The target is an AbrB family transcriptional regulator.

Target sequence: MKVKKTIRIRKENIRELKKLECVESIEQNGRDILVRLKPEHTEGKQEAFKDEYLVQWNNGKWQRFGEAAFNHLYKNPAKEAGAAWDE

Starting nanobody, numbered sequentially along its chain: DVQLVESGGGLVQAGGSLRLSCAASGFTFSSYAMYWGRQAPGKGREWVSFINDDGSLRAYASSVKGRFTISRDNAKNTLYLQMNNLKPEDTALYYCAKPKSIFTLFYVSSWGQGTQVTVSS

Folding the sequences together gives this model.
């Protein structure tokens, strides 16, 4: 499966996060952020926290990733970056 | 009003070093992955390096790997490229660039004016 979209859960991104089809609700408490995801749009866990990532796969489903797991998502980051550049 | 302003280029001897800076404004810099690219005279643009929003994921073109280091300071809205062991073939106009949206790591759409790097033998 290929990654179609990514977005990090950050205060600066709340407006865009609220627009996503997979987002049911967003709770903010001081510096903390909790995003709850709709089961019908989501693979795996349905809660995501500040600094974690939401990834949309090319089949349309969304999945949360912690930072370490997100960085492992790319087996060859140089190839991915080069391909994006040539477009 | 996206603005990307590169600086730090110049004339340097082969084997030398330069550090490029890219001052960013008009968007939330800390939310975007960023790129360095370059264009040599009479050639097309080529990518040089990539860094994600907090610097935890970085990538380099094979021609510069081990010699160039991309970094960023999100508090200063500034992107950097440390270039070591420079070679004449590194001579180019260097640009920083940002993706089209915060949703895309790997889709470049906006470029700075560039800063010239000239490496003499």
């Amino acid at each position: 499966m290929k990654v179609k979209k990514t977005i990090r859960i950050r205060k600066e991104n709340i407006r865009e996060l609220k627009k996503l089809e997979c987002v049911e609700s967003i709770e903010q408490n001081g510096r903390d952020i909790l995003v709850r995801l709709k089961p019908e749009h989501t693979e795996g866990k349905q809660e995501a926290f500040k600094d974690e990532y939401l990834v949309q796969w090319n089949n349309g489903k969304w999945q949360r990733f912690g930072e370490a797991a997100f960085n492992h998502l790319y087996k060859n980051p140089a190839k991915e970056a080069g391909a994006a550049w040539d477009e | 009003d996206v603005q990307l302003v590169e600086s730090g280029g110049g004339l340097v001897q082969a084997g030398g070093s330069l550090r490029l800076s890219c001052a960013a404004s008009g968007f939330t810099f800390s939310s975007y992955a960023m790129y360095w690219g370059r264009q040599a005279p009479g050639k097309g643009r080529e990518w040089v390096s990539f860094i994600n929003d907090d610097g935890s994921l970085r990538a380099y073109a094979s021609s510069v790997k081990g010699r160039f280091t991309i970094s960023r300071d999100n508090a200063k809205n500034t992107l950097y490229l440390q270039m070591n062991n420079l070679k004449p073939e590194d001579t180019a106009l260097y640009y920083c660039a940002k993706p089209k949206s915060i949703f895309t790591l790997f889709y470049v759409s906006s470029w700075g004016q560039g800063t010239q790097v000239t490496v003499s033998s």

All structures and binding outcomes here come from computation rather than experiment.

## Round 1: Y35I

Y35I replaces a CDR1 tyrosine that rests against target helix residues A81 and W85. The substitution is predicted to be damaging, and the starting design remains the baseline. No reliable binding geometry emerges, perhaps because isoleucine cannot cover the surface that the ring does.

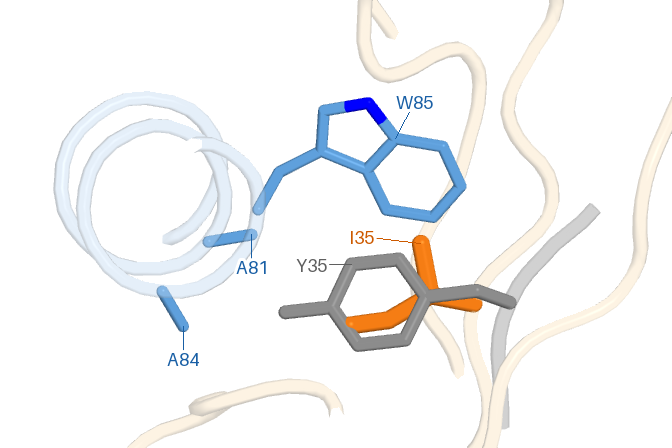
Y35I near A81, A84 and W85, with the old side chain gray, the new one orange and target residues blue. The close-ups each come from a single predicted structure, whose polar contacts are dashed; some don't hold up in repeat predictions, and the text doesn't count them.

## Round 2: D54E

D54E lengthens a CDR2 aspartate that forms a salt bridge with target R8 and lies near target E67. It is predicted to be damaging. The new contacts are uncertain, but since the charge is unchanged, the extra reach may misplace the carboxylate.

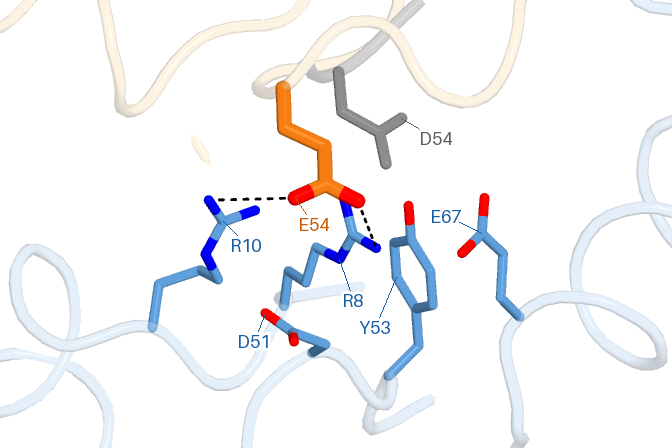
D54E with target R8, R10 and E67.

## Round 3: S31A and V108A

S31A removes a CDR1 hydroxyl at a residue hydrogen-bonded to target N13, while V108A trims a CDR3 contact with target W85. Together they are predicted to be damaging. The binder cannot be placed reliably, and either loss could be responsible.

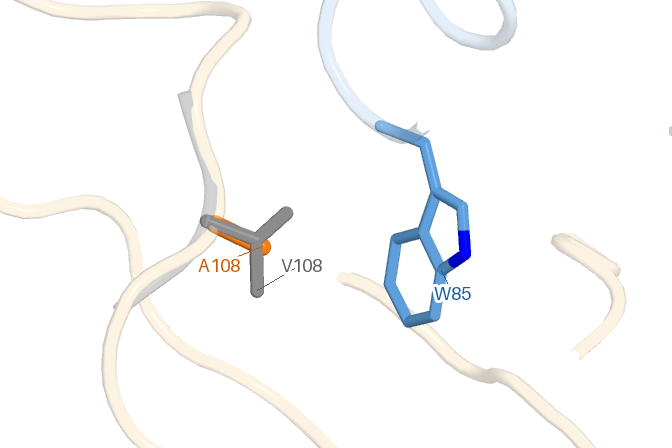
V108A beside target W85.

## Round 4: T104G and L105I

In CDR3, T104G removes a side chain that grazes target T6, and L105I reshapes one lying against target F70 and Y74. The predicted effect is damaging. The bound arrangement is unclear, though added flexibility or altered branching could disturb the loop.

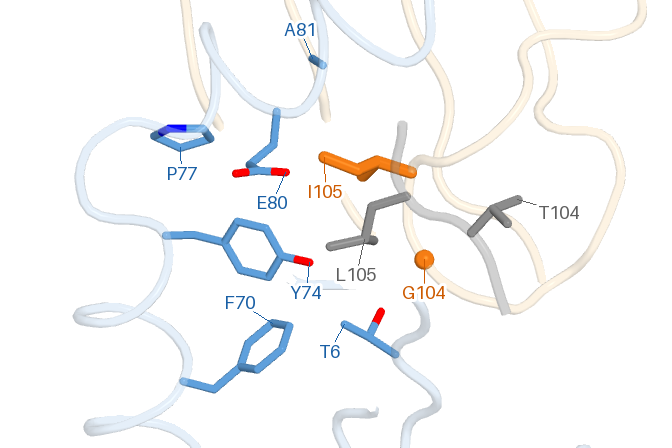
L105I and T104G near target T6, F70 and Y74.

## Round 5: A59V and F103L

A59V enlarges a CDR2 residue touching target P77 and A78. F103L changes a CDR3 residue that contacts target K5, I7 and L20 and shares a backbone hydrogen bond with target T6. This pair is predicted to be damaging and yields no dependable complex. Crowding by valine and loss of the ring are both plausible causes.

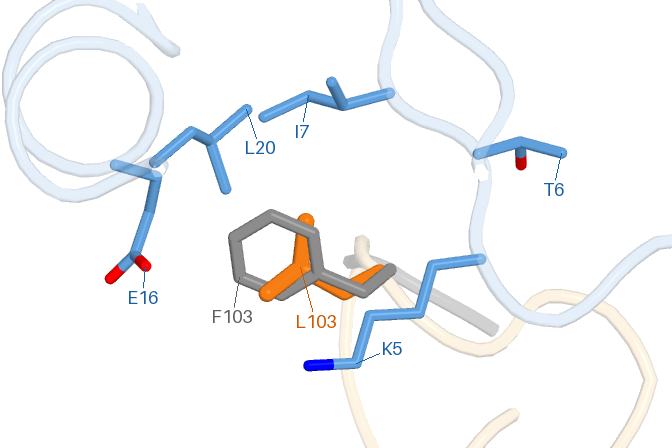
F103L among target K5, T6, I7 and L20.

## Round 6: T104G and Y107E

T104G, at the light contact with target T6, now accompanies Y107E, which replaces a CDR3 tyrosine lying against target E87. The combination is predicted to be damaging. Its contacts are unresolved; repulsion between the glutamates is possible, but cannot be separated from the effect of glycine.

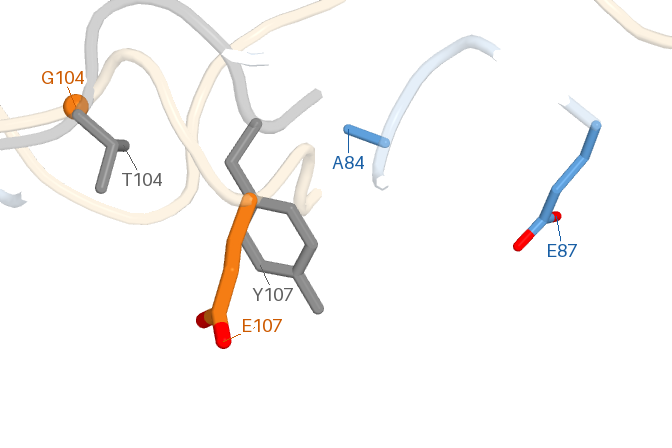
Y107E and T104G, shown with target A84 and E87.

## Round 7: F50G

F50G deletes the CDR2 ring that covers target A81. The substitution is predicted to be damaging. No convincing arrangement is found, possibly because glycine leaves a cavity and loosens the backbone.

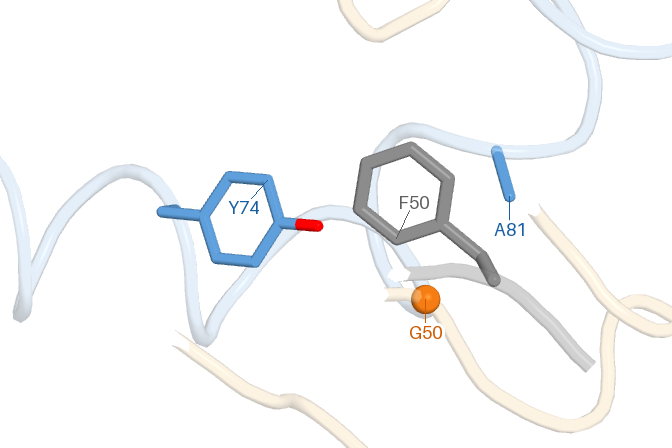
F50G near target Y74 and A81.

## Round 8: L105P and Y107S

L105P replaces the CDR3 leucine against target F70 and Y74, and Y107S shrinks the tyrosine against target E87. The pair is predicted to be strongly advantageous and becomes the baseline.

Binder P105 only brushes target T6, binder S107 only brushes target A84, and binder F106 loses its packing against A84. These sparser contacts do not explain the gain. Proline may hold the loop in a useful shape, but neither substitution is tested alone.

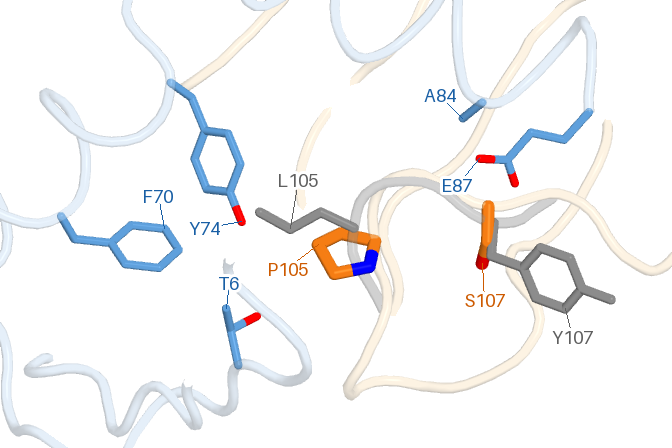
L105P and Y107S with target T6, F70, Y74, A84 and E87.

## Round 9: D53E and F106K

D53E extends a CDR2 acid paired with target R8. F106K puts a charge in place of the CDR3 ring contacting target Y74, E80 and A81. Against the new baseline, they are predicted to be strongly damaging. The binder's placement is uncertain; lysine may suit the ring's site poorly, or glutamate may distort the salt bridge.

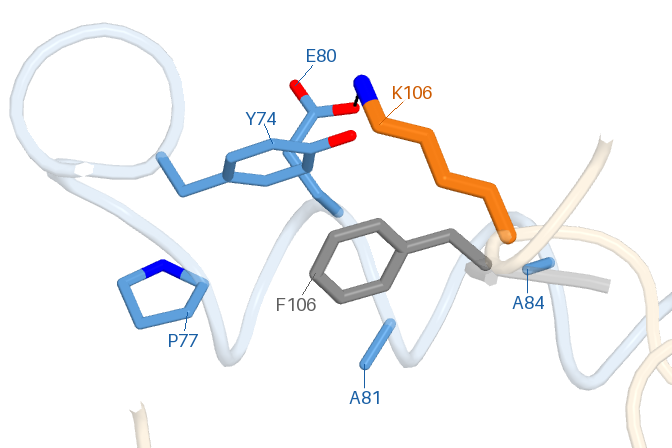
F106K among target Y74, P77, E80 and A81.

## Round 10: S31A and P99G

S31A alters the serine bonded to target N13, and P99G replaces a CDR3 proline with no consistent target contact. The result is predicted to be damaging.

Binder A31 keeps only a faint contact with N13, and G99 still has no stable partner. Binder P105 gains contact with target Y74, while binder I102 loses target I7. The missing hydrogen bond or a looser CDR3 could account for the decline.

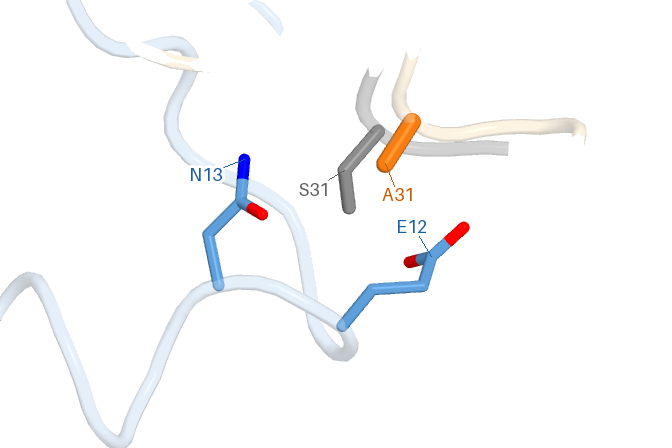
S31A beside target E12 and N13.

## Round 11: L57I and F103I

L57I changes the CDR2 leucine touching target P77. F103I replaces the residue that meets target K5, I7 and L20 and the T6 backbone. The predicted effect is strongly damaging, with no trustworthy bound structure. Both sites stay hydrophobic, which suggests that shape matters at one or both.

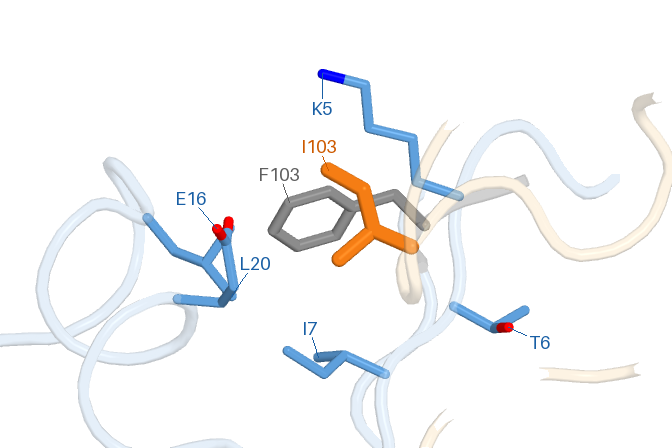
F103I with target K5, T6, I7 and L20.

## Round 12: S30R and S31H

S30R and S31H enlarge adjacent CDR1 serines, the first grazing target E12 and the second hydrogen-bonded to target N13. They are predicted to be strongly damaging.

Binder R30 lies against target E12 and forms a salt bridge with it, but also approaches positively charged target R10. Binder H31 keeps the N13 bond and touches R10 and E12, while binder I102 loses target E16. Repulsion or a shifted fit may outweigh the added contacts.

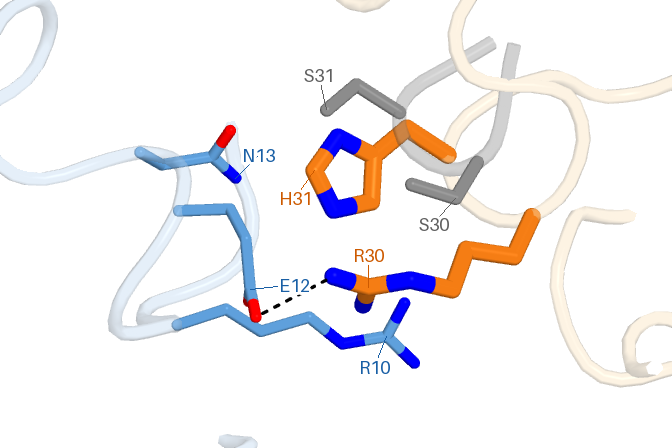
S31H and S30R near target R10, E12 and N13.

## Round 13: F103I

F103I now comes alone, at the position contacting target K5, T6, I7 and L20. It is predicted to be strongly damaging and gives no reliable complex, so it could suffice to explain round 11. A flat ring probably fits here better than isoleucine, whose branching might also disturb the backbone pairing.

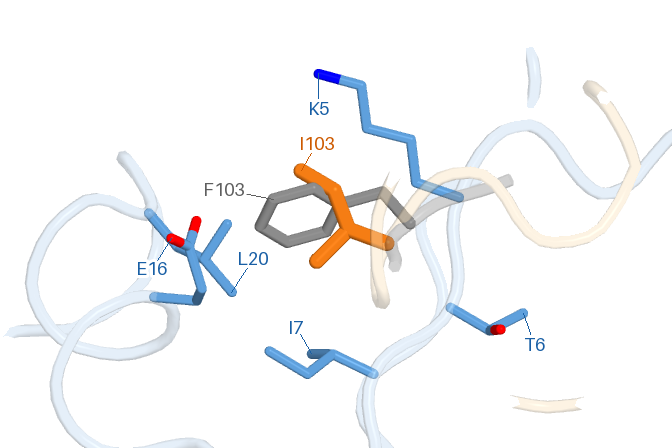
F103I beside target strand residues K5, T6 and I7, with E16 and L20.

## Round 14: D53I and D54Y

D53I and D54Y neutralize neighboring CDR2 acids. In the baseline, both form salt bridges with target R8, and D54 also pairs with target R10. The substitutions are predicted to be strongly damaging.

Both new side chains touch R8, binder Y54 contacts and hydrogen-bonds to R10, and binder S56 gains a hydrogen bond to target E67. These neutral interactions apparently cannot replace charge pairing with the arginines.

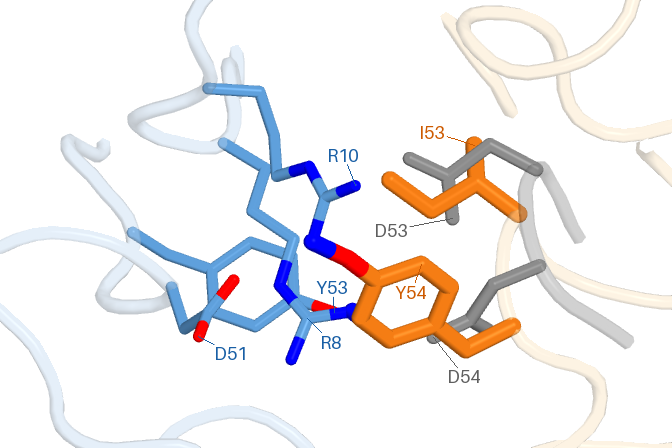
D54Y and D53I with target R8 and R10.

## Round 15: L57R

L57R puts a long, charged side chain where the CDR2 leucine touches target P77. It is predicted to be advantageous and joins L105P and Y107S in the baseline.

Binder R57 retains P77, reaches target N71 and hydrogen-bonds to the backbone of target Y74. Binder D53 also gains a salt bridge with target R10. Arginine likely helps because its aliphatic stem preserves packing while its tip adds a polar anchor.

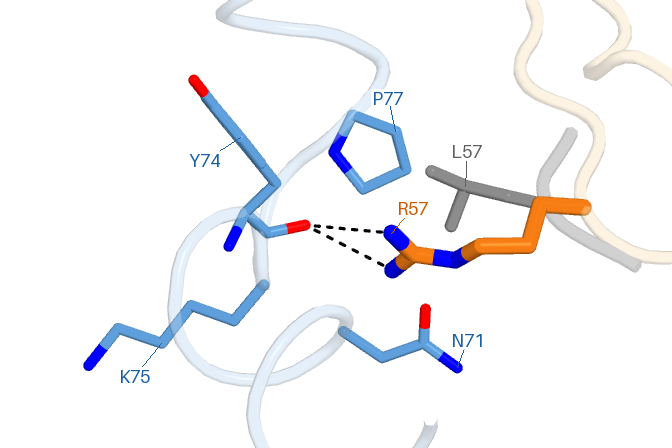
L57R among target N71, Y74, K75 and P77.

## Round 16: S30H and F106H

S30H enlarges the serine skimming target E12, and F106H changes the ring now contacting target Y74, P77, E80 and A81. This combination is predicted to be strongly damaging. New contacts cannot be assigned with confidence. A smaller, more polar ring may fit position 106 poorly, although S30H could contribute.

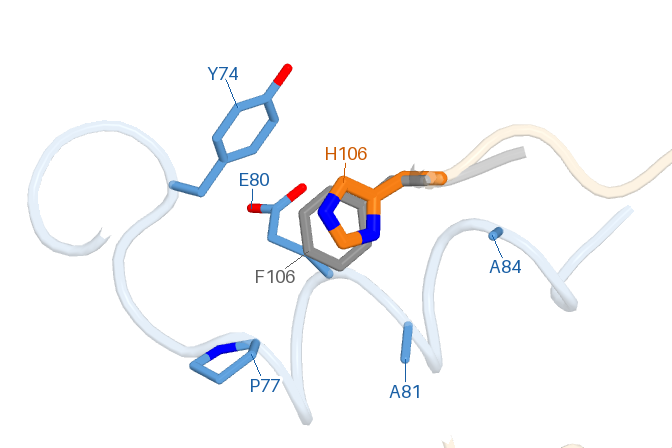
F106H with target Y74, P77, E80 and A81.

## Round 17: R57F

R57F replaces the arginine that touches target N71 and P77 and bonds to the target Y74 backbone. The exchange is predicted to be strongly damaging. Binder F57 keeps only P77, which binder A59 and F106 both lose. The ring cannot donate a hydrogen bond and may also displace its neighbors.

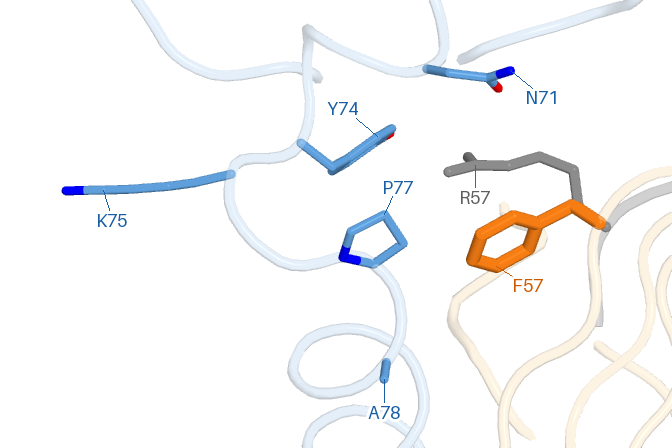
R57F near target N71, Y74 and P77.

## Round 18: I102D

I102D introduces an acid where a CDR3 isoleucine lies against target I7 and E16. It is predicted to be strongly damaging. No dependable geometry results, plausibly because a carboxylate is ill suited to both a hydrophobic neighbor and an acidic one.

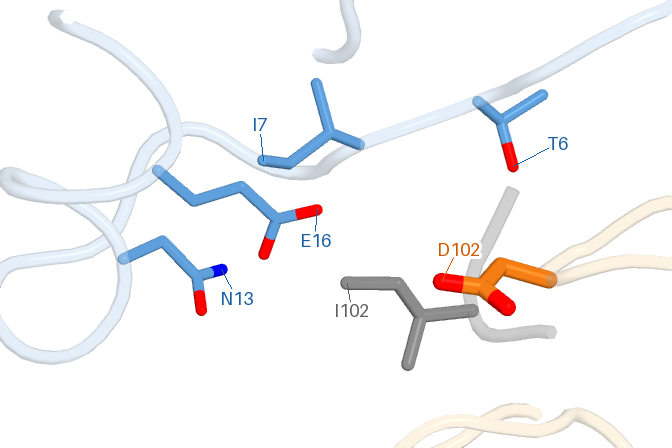
I102D beside target I7, N13 and E16.

## The final design and what the target favors

The best design carries L57R, L105P and Y107S. Together they are predicted to be strongly advantageous over the start, with moderate confidence in the modelled interface.

Final sequence: DVQLVESGGGLVQAGGSLRLSCAASGFTFSSYAMYWGRQAPGKGREWVSFINDDGSRRAYASSVKGRFTISRDNAKNTLYLQMNNLKPEDTALYYCAKPKSIFTPFSVSSWGQGTQVTVSS

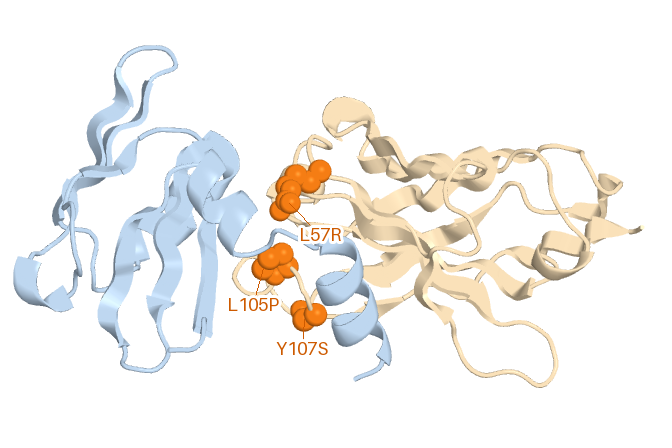
The final complex, with the target pale blue, the binder pale orange and side chains that differ from the start as orange spheres.

The predictions favor aromatic and hydrophobic coverage of the target surface from Y74 to W85, supplied by binder Y35, W47, F50, A59, Y95, A97, F106 and V108. Around target I7, they favor hydrophobic binder I102 and aromatic F103, whose backbone pairs with target T6.

The preferred polar residues on the binder are short acids at 53 and 54 facing target R8 and R10, serine at 31 for target N13, and arginine at 57 reaching the target Y74 backbone. In CDR3, P105 and S107 are favored as a pair despite making little contact.

The predictions argue against replacing the binder's rings at 35, 50 and 103, placing an acid at 102 or putting phenylalanine at 57. Paired substitutions also caution, less specifically, against polar residues at 106, bulk at 30 and 31, neutralizing 53 and 54, and glycine in CDR3. Added contacts alone do not ensure better predicted binding.